# Nanobody design against a short subunit dehydrogenase

Target, short subunit dehydrogenase: MSQGHFIITGTSRGIGRRLAELLLERGDYVHGISRGPVGELERYERYLHKRFDLSEVDELKPLLDDIVGRIDTADTNMVCLINNAAVLEPLKHAEHCSAKELNRSLQTSLLAPMVLSSRFLKLTESFTARRKIINISSGSGTSPIPGMSAYCSAKAGINMFTRCIGME

Starting nanobody (numbered sequentially, like the target): QLQLVESGGGLVQPGGSLRLSCEASGFTLSGLEVYWYRQAPGKQRELVAFIYGDYDIAYADSVKGRFTISRDNAKNTVYLQMNSLRPEDTAIYYCVTLLLIGGVYQQYWGKGTPVTVSS

This is the structural model for those sequences.
């Protein structure tokens, strides 16, 4: 019958893996995106996996085009993008962070969710199914934590981005 | 009434191990972000380990492979297992969390537990 399709970044561990398990046990489809293997998730018939490094920002649109193109819209009551993946490193004072570390952190934890959200909205604009974007954040997006400036910055950015698109 | 209490510090020889505990009282620590910091005399406070939920874990480069952060939600406690200790690990170790109170995240710091690694 009608099913939900959930596109989740960061399904190899943590919150992303747990969300994928719960949704699959409920009978929904999960389109997981992560760099590494996802182990037991691949045993679920309705789990579809893309190995992908979210810092590869130029490939984000083709990635999502392929995922959304596989969704049978006639048999779908919900499509949801869950931006969960994040980079926790670098864990050091700002003067010790390299530009390369900062760039990777922002590309994966901020830019990728923004690009994926933008493309998701465009690709699903004609869908009759309910559409949702959930951006996983943390208290460190509003409370500064010494030694985690890149992570805190990305979470603050995604918080503001989520608020902006929610008003649209 | 909201507190984090560190324990388990002490004097240890190089190469030894210690297990630090951070127990919360007055609130539930389960699922919260918890940070271990350390500060040696005359040095800046540095972040050594981070845990969010049960599985989002990161370490400073200086302690990777030697320190392990974990949590026991039934005991309302986060642990820092410190193995292969070196004299440069000598510091006061603090645990920190964030609580949402009245719509604002506030940082809660423990008083610290001293660790001395003496050769």
């Amino acid at each position: 019958m009608s099913q939900g399709h959930f596109i989740i970044t960061g399904t190899s561990r943590g919150i992303g893996r747990r969300l994928a398990e719960l949704l699959l046990e409920r009978g929904d489809y999960v389109h997981g995106i992560s760099r590494g293997p996802v182990g037991e998730l691949e045993r679920y018939e309705r789990y579809l996996h893309k190995r992908f490094d979210l810092s590869e920002v130029d490939e984000l649109k083709p990635l999502l085009d392929d995922i959304v193109g596989r969704i049978d819209t006639a048999d779908t009551n919900m499509v949801c993008l869950i931006n969960n993946a994040a980079v926790l490193e670098p864990l050091k004072h700002a003067e010790h962070c390299s530009a390369k570390e900062l760039n990777r952190s922002l590309q994966t934890s901020l830019l990728a969710p923004m690009v994926l959200s933008s493309r998701f909205l465009k690709l699903t604009e004609s869908f009759t199914a309910r559409r949702k974007i959930i951006n996983i954040s943390s208290g460190s997006g509003t409370s500064p934590i010494p030694g985690m400036s890149a992570y805190c910055s990305a979470k603050a950015g995604i918080n503001m981005f989520t608020r902006c698109i929610g008003m649209e | 009434q909201l507190q984090l209490v560190e324990s388990g510090g002490g004097l240890v020889q190089p190469g030894g191990s210690l297990r630090l505990s951070c127990e919360a009282s007055g609130f539930t620590l389960s699922g919260l972000e918890v940070y271990w910091y350390r500060q040696a005399p005359g040095k800046q406070r540095e972040l050594v380990a981070f845990i969010y939920g049960d599985y989002d874990i990161a370490y400073a480069d200086s302690v990777k492979g030697r320190f392990t952060i974990s949590r026991d939600n039934a005991k309302n406690t986060v642990y820092l297992q410190m193995n292969s200790l070196r004299p440069e690990d000598t510091a006061i170790y603090y645990c920190v969390t964030l609580l949402l109170i009245g719509g604002v995240y506030q940082q809660y710091w423990g008083k610290g537990t001293p660790v001395t690694v003496s050769s």

All structures and outcomes below were computed with a structural model, so they are plausible predictions that no measurement has verified.

## 1. F50I + A58R

The first candidate replaced two binder residues in CDR2. Phe50 had rested against the target's Leu88 and Met148, and Ala58 against its Leu88 and Leu91.

The pair was predicted to diminish binding relative to the start. No reliable binding arrangement emerged, leaving the new contacts unknown. A long, charged arginine probably fitted poorly against two leucines.

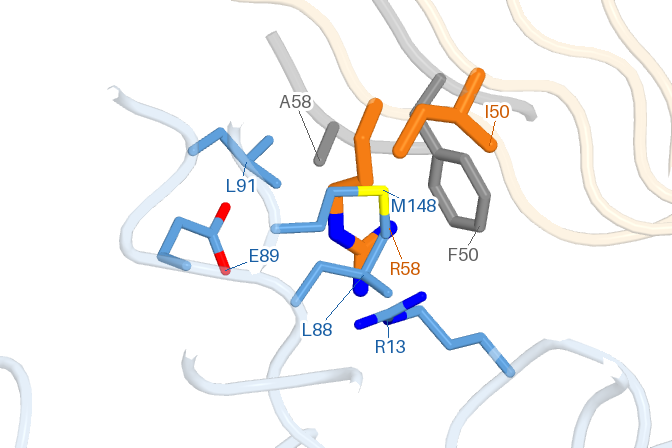
A58R and F50I near target Leu88, Leu91 and Met148, with old side chains in gray, new ones in orange and target residues in blue. Each close-up shows one of several predicted models, with close polar atoms joined by dashes; the text counts only contacts that most of the models share.

## 2. F50I + Y59L

The binder's Phe50, next to target Leu88 and Met148, again became isoleucine. This time leucine also replaced Tyr59 in CDR2, which had only grazed target Leu91.

The modelled interface was about as good as before, and the starting design was kept. Both new residues retained the old contacts. Isoleucine apparently supplied enough nonpolar surface, which pointed to Arg58 as the likelier problem in candidate 1.

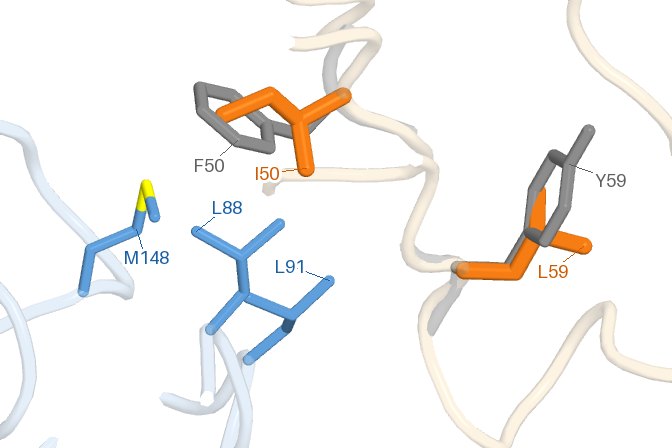
F50I and Y59L beside target Leu88, Leu91 and Met148.

## 3. Y35I + A58K + L98E

In the binder, Tyr35 of CDR1 had covered target Ile145 and Met148, while Ala58 had met target Leu88 and Leu91. Leu98 of CDR3 had lain against target Gly139, Ser140 and Ile145.

The modelled interface deteriorated sharply, and the binder could not be placed with confidence. Burying two charges at largely nonpolar contacts may have been costly, as may losing the tyrosine ring.

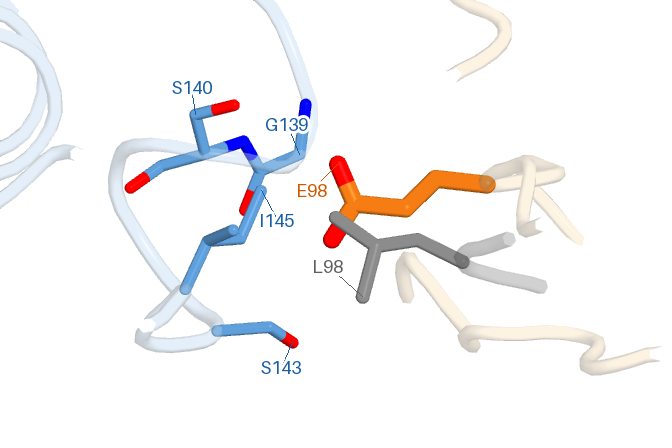
L98E among target Gly139, Ser140, Ser143 and Ile145.

## 4. Y35R + Y52H + Y55R

Three binder tyrosines were replaced. Tyr35 had contacted target Ile145 and Met148. In CDR2, Tyr52 had brushed target Ser137 and Ser138, while Tyr55 had leaned on target Gly14 and hydrogen-bonded through its backbone to target Arg13.

This was predicted to diminish binding greatly, with no dependable structure to inspect. Arginine plausibly suited neither the hydrophobic patch facing position 35 nor the positive charge near position 55.

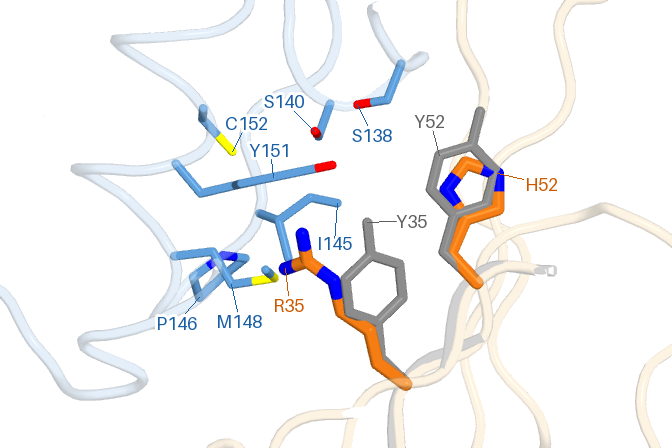
Y35R and Y52H, overlaid on the earlier design's pose, near target Ser138, Ile145, Met148 and Tyr151.

## 5. I57T + Q107P

The binder's Ile57 in CDR2 had scarcely reached target Leu88. Its Gln107 in CDR3 had hydrogen-bonded to the backbone of target Pro144 and rested on target Ile145.

Predicted binding was essentially unchanged, so neither replacement was kept. Thr57 stayed peripheral, and Pro107 merely skimmed target Ser143. Elsewhere, binder Glu33 gained a hydrogen bond to target Tyr151, binder Phe50 met that same ring, and binder Ala58 reached target Glu89. These gains may have offset the lost glutamine contacts.

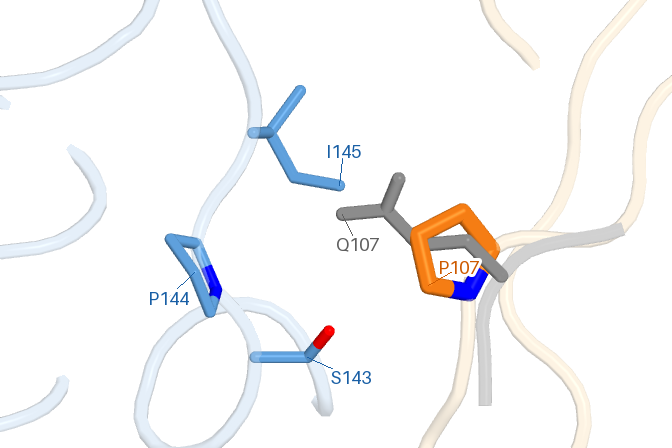
Q107P beside target Ser143, Pro144 and Ile145.

## 6. D56V + A58F + Y59K

In the binder's CDR2, Asp56 had formed a salt bridge with target Arg13. Ala58 had sat against target Leu88 and Leu91, and Tyr59 had lightly touched the latter.

The modelled interface deteriorated badly, and the binder's position became uncertain. Valine could not keep the salt bridge, and phenylalanine was probably too large for the space alanine had occupied.

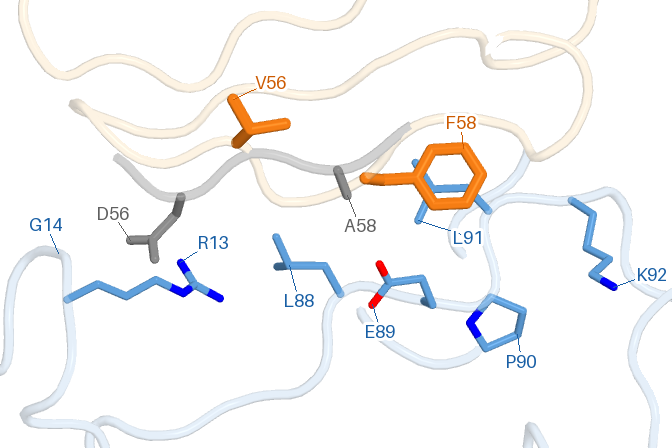
A58F and D56V, superimposed on the earlier design's pose, with target Arg13, Leu88, Glu89 and Leu91.

## 7. Y35A + Y52W + Y55N

The same three binder tyrosines changed again: Tyr35 over target Ile145 and Met148, Tyr52 at the edge of target Ser137 and Ser138, and Tyr55 by target Arg13 and Gly14.

The combination was predicted to diminish binding, and the start remained the best design so far. The new contacts could not be resolved. Alanine at 35 may have left the hydrophobic patch uncovered, although its effect was not isolated.

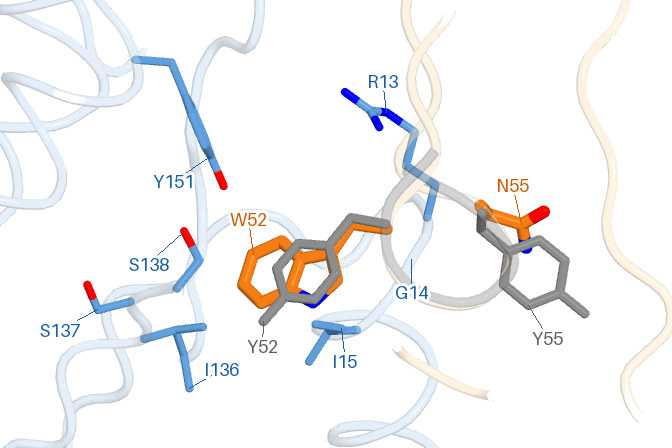
Y52W and Y55N near target Arg13, Gly14, Ser137 and Ser138.

## 8. I57T + Y105W

Threonine again replaced binder Ile57, on the fringe of target Leu88. In CDR3, tryptophan replaced Tyr105, which had lain over target Gly139.

The modelled interface improved, making this the best design so far. Both positions kept their contacts, and binder Glu33 gained a hydrogen bond to target Tyr151, as in the other I57T candidate. Glycine leaves the backbone exposed, and the broader tryptophan ring may have covered it better, but Thr57 could also have contributed.

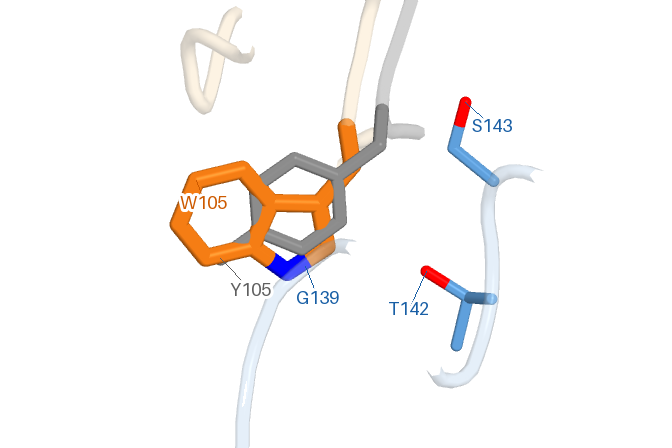
Y105W with target Gly139, Thr142 and Ser143.

## 9. F50L + D56Y

With Thr57 and Trp105 carried forward, this candidate replaced binder Phe50, which touched target Leu88 and Met148, and binder Asp56, the salt-bridge partner of target Arg13.

Predicted binding diminished steeply, and no trustworthy complex was obtained. Since another aliphatic residue had been tolerated at 50, exchanging the small, charged aspartate for a bulky ring seemed the likelier cause.

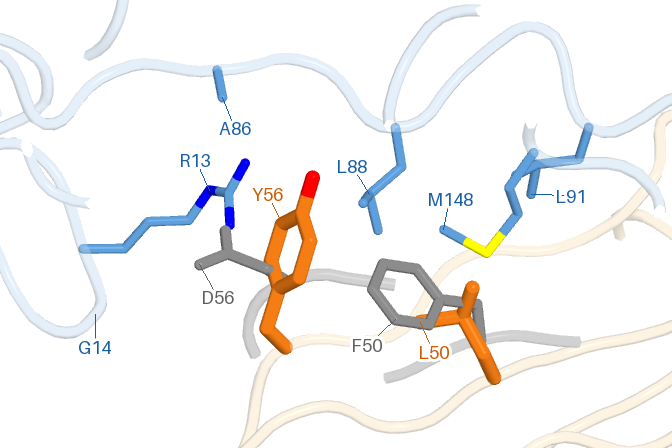
F50L and D56Y near target Arg13, Leu88 and Met148.

## 10. Y35K + A58G

The binder's Tyr35 had shielded target Ile145 and Met148, and its Ala58 had nestled against target Leu88 and Leu91.

The modelled interface deteriorated severely, without a well-defined binding mode. Lysine probably brought charge to a nonpolar surface, while glycine removed a methyl group and may have loosened the backbone.

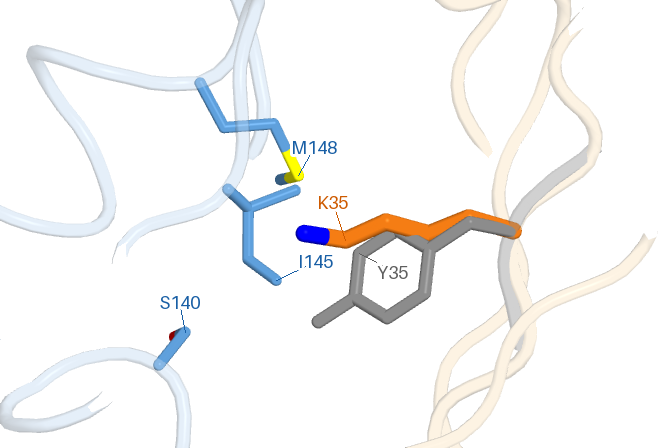
Y35K, laid over the earlier design's pose, with target Ser140, Ile145 and Met148.

## 11. E33D + Y55F + A58L

The binder's Glu33 in CDR1 had hydrogen-bonded to target Ser138 and Tyr151. Its Tyr55 by now only grazed target Arg13, while Ala58 still met target Leu88 and Leu91.

These replacements were predicted to diminish binding greatly, and the new contacts were uncertain. Each preserved the general chemistry, but size may have mattered: aspartate was perhaps too short for the hydrogen bonds, and leucine too bulky at 58.

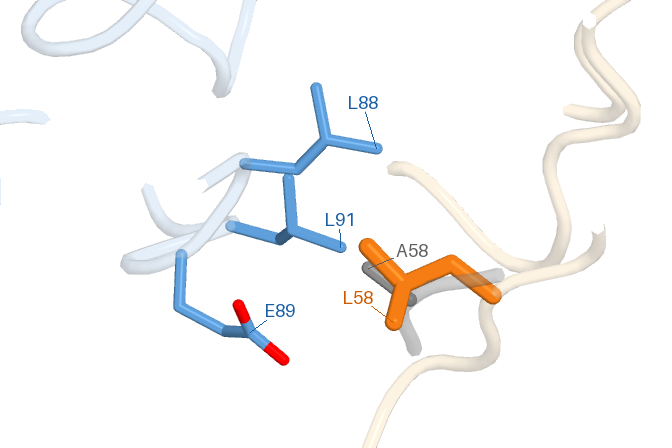
A58L beside target Leu88, Glu89 and Leu91.

## 12. Y52E + Y59V

In the best design so far, binder Tyr52 rested on target Ile15, and binder Tyr59 made marginal contact with target Leu91.

The modelled interface held roughly level, and the candidate was not retained. Val59 remained marginal. Glu52 formed a hydrogen bond to target Tyr151 while binder Glu33 lost its own, so one bond apparently just substituted for another.

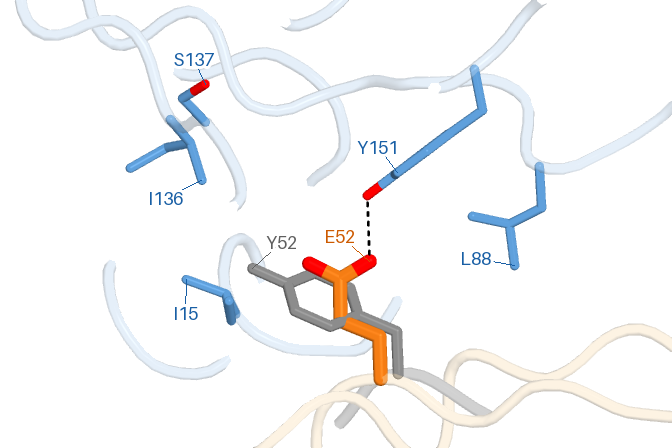
Y52E among target Ile15, Leu88, Ser137 and Tyr151.

## 13. F50R + D56M

The binder's Phe50, against target Leu88 and Met148, became arginine. Its Asp56, paired with target Arg13, became methionine.

Predicted binding diminished markedly, and the model found no convincing placement. Both sites were probably mismatched, with a charge now facing hydrophobic residues and a nonpolar chain facing a charge.

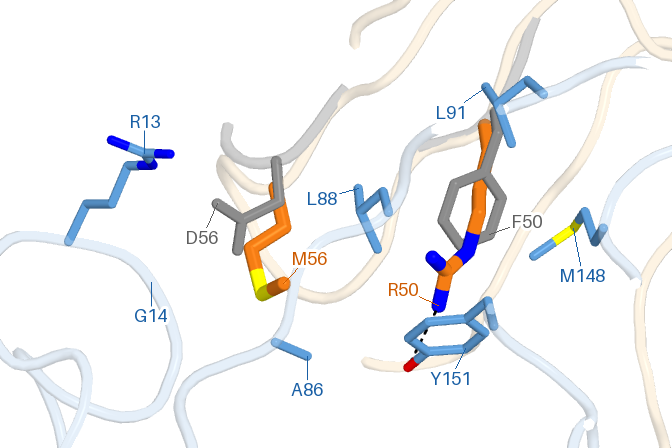
F50R and D56M with target Arg13, Leu88, Met148 and Tyr151.

## 14. Y52E + T57I

Glutamate again replaced binder Tyr52, the neighbor of target Ile15. Binder Thr57, just within reach of target Leu88, reverted to isoleucine.

The modelled interface deteriorated. Ile57 still only brushed Leu88, but Glu52 now hardly met target Tyr151, and binder Glu33 lost its bond to that residue too. Unlike in candidate 12, nothing replaced the bond, suggesting that Thr57 helped indirectly to maintain this geometry.

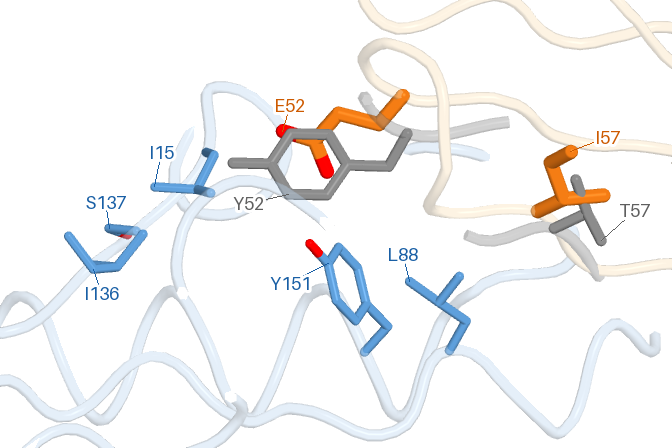
Y52E and T57I near target Ile15, Leu88 and Tyr151.

## 15. Y52P + Y55D

Two tyrosines in the binder's CDR2 were replaced: Tyr52, which lay against target Ile15, and Tyr55, which skimmed target Arg13.

The pair was predicted to boost binding greatly and gave the new best design so far. Pro52 settled against target Leu88. Asp55 made a salt bridge with target Arg17 and a hydrogen bond to the backbone of target Gly14, while binder Asp56 gained close contact with target Arg13 and Leu88. An acid probably suited this arginine-bearing stretch, and proline may have steadied the loop, but their contributions could not be separated.

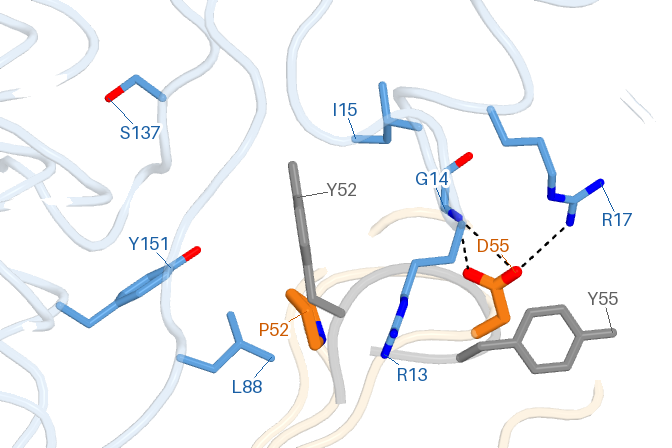
Y52P and Y55D with target Arg13, Gly14, Ile15, Arg17 and Leu88.

## 16. D54S + Y59R + Q107P

In the design now carrying Pro52 and Asp55, Asp54 of CDR2 had no consistent target contact, and Tyr59 lightly touched target Glu89 and Leu91. Binder Gln107 contacted target Ile145 and bonded to the backbone of target Pro144.

The modelled interface improved, and all three replacements were carried forward. Ser54 tucked against target Gly14 and Ile15, while Arg59 and Pro107 only grazed target Leu91 and Ser143, respectively. The backbone of binder Trp105 gained a hydrogen bond to Ser143. The new contacts at 54 and 105 plausibly outweighed those lost with the glutamine.

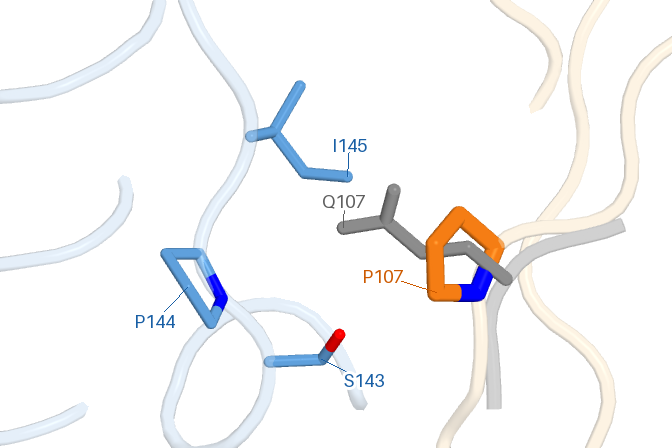
Q107P alongside target Ser143, Pro144 and Ile145.

## 17. F50Y + R59V

The binder's Phe50 now sat among target Leu88, Met148 and Tyr151, whereas its Arg59 scarcely met target Leu91.

The candidate was predicted to diminish binding greatly and was dropped. Its contacts could not be established. Valine at 59 had been tolerated in candidate 12, so burying tyrosine's added hydroxyl was a plausible cause, though losing Arg59 may also have mattered.

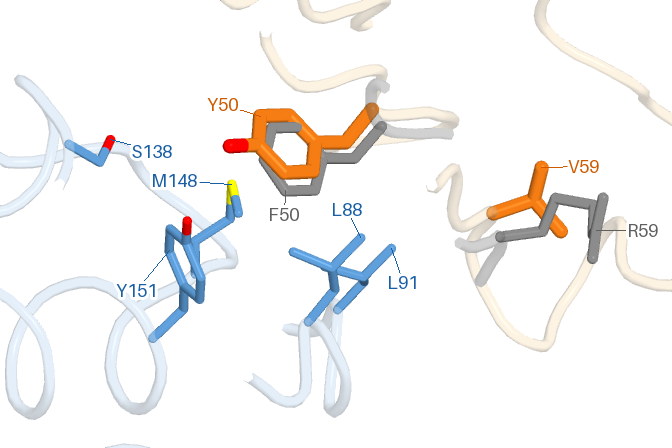
F50Y and R59V near target Leu88, Leu91, Met148 and Tyr151.

## Final design

Candidate 16 was the best overall. Its replacements, Y52P + D54S + Y55D + I57T + Y59R + Y105W + Q107P, were predicted to boost binding greatly over the start, and its interface was modelled with confidence.

Final sequence: QLQLVESGGGLVQPGGSLRLSCEASGFTLSGLEVYWYRQAPGKQRELVAFIPGSDDTARADSVKGRFTISRDNAKNTVYLQMNSLRPEDTAIYYCVTLLLIGGVWQPYWGKGTPVTVSS

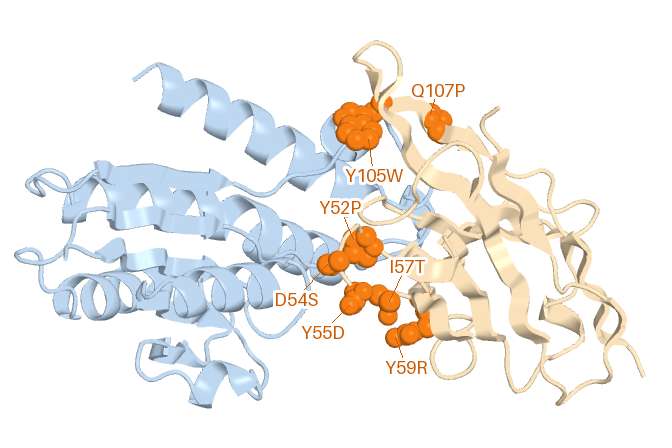
The whole final complex, with the target in pale blue, the binder in pale orange and side chains that differ from the start as orange spheres.

## What the target wants from a binder

The predictions favored a hydrophobic center over target Leu88, Leu91, Ile145 and Met148. On the binder, this meant tyrosine at 35, leucines at 47 and 98, a nonpolar residue such as phenylalanine at 50, and a small alanine at 58. The better designs added proline at 52 and a broad tryptophan ring at 105.

Polar contacts surrounded this center. Binder Glu33 had the reach to bond to target Ser138 and Tyr151. In the framework, Tyr37 bonded to the backbone of target Pro146, Gln44 and the Arg45 backbone to target His93, and Asp61 paired with target Lys92, albeit near the like charge of target Glu101. Small polar or acidic residues were favored at binder positions 54 to 56, facing the target's Arg13 loop, although the salt bridges of Asp55 and Asp56 were not evident in the final model. Position 59 accepted varied side chains.

The predictions disfavored candidates that put charge or a new hydroxyl into the hydrophobic center, resized binder Ala58, shortened Glu33, or gave up Tyr35 or Asp56. Because replacements always came in groups, these preferences remained inferences for any single position.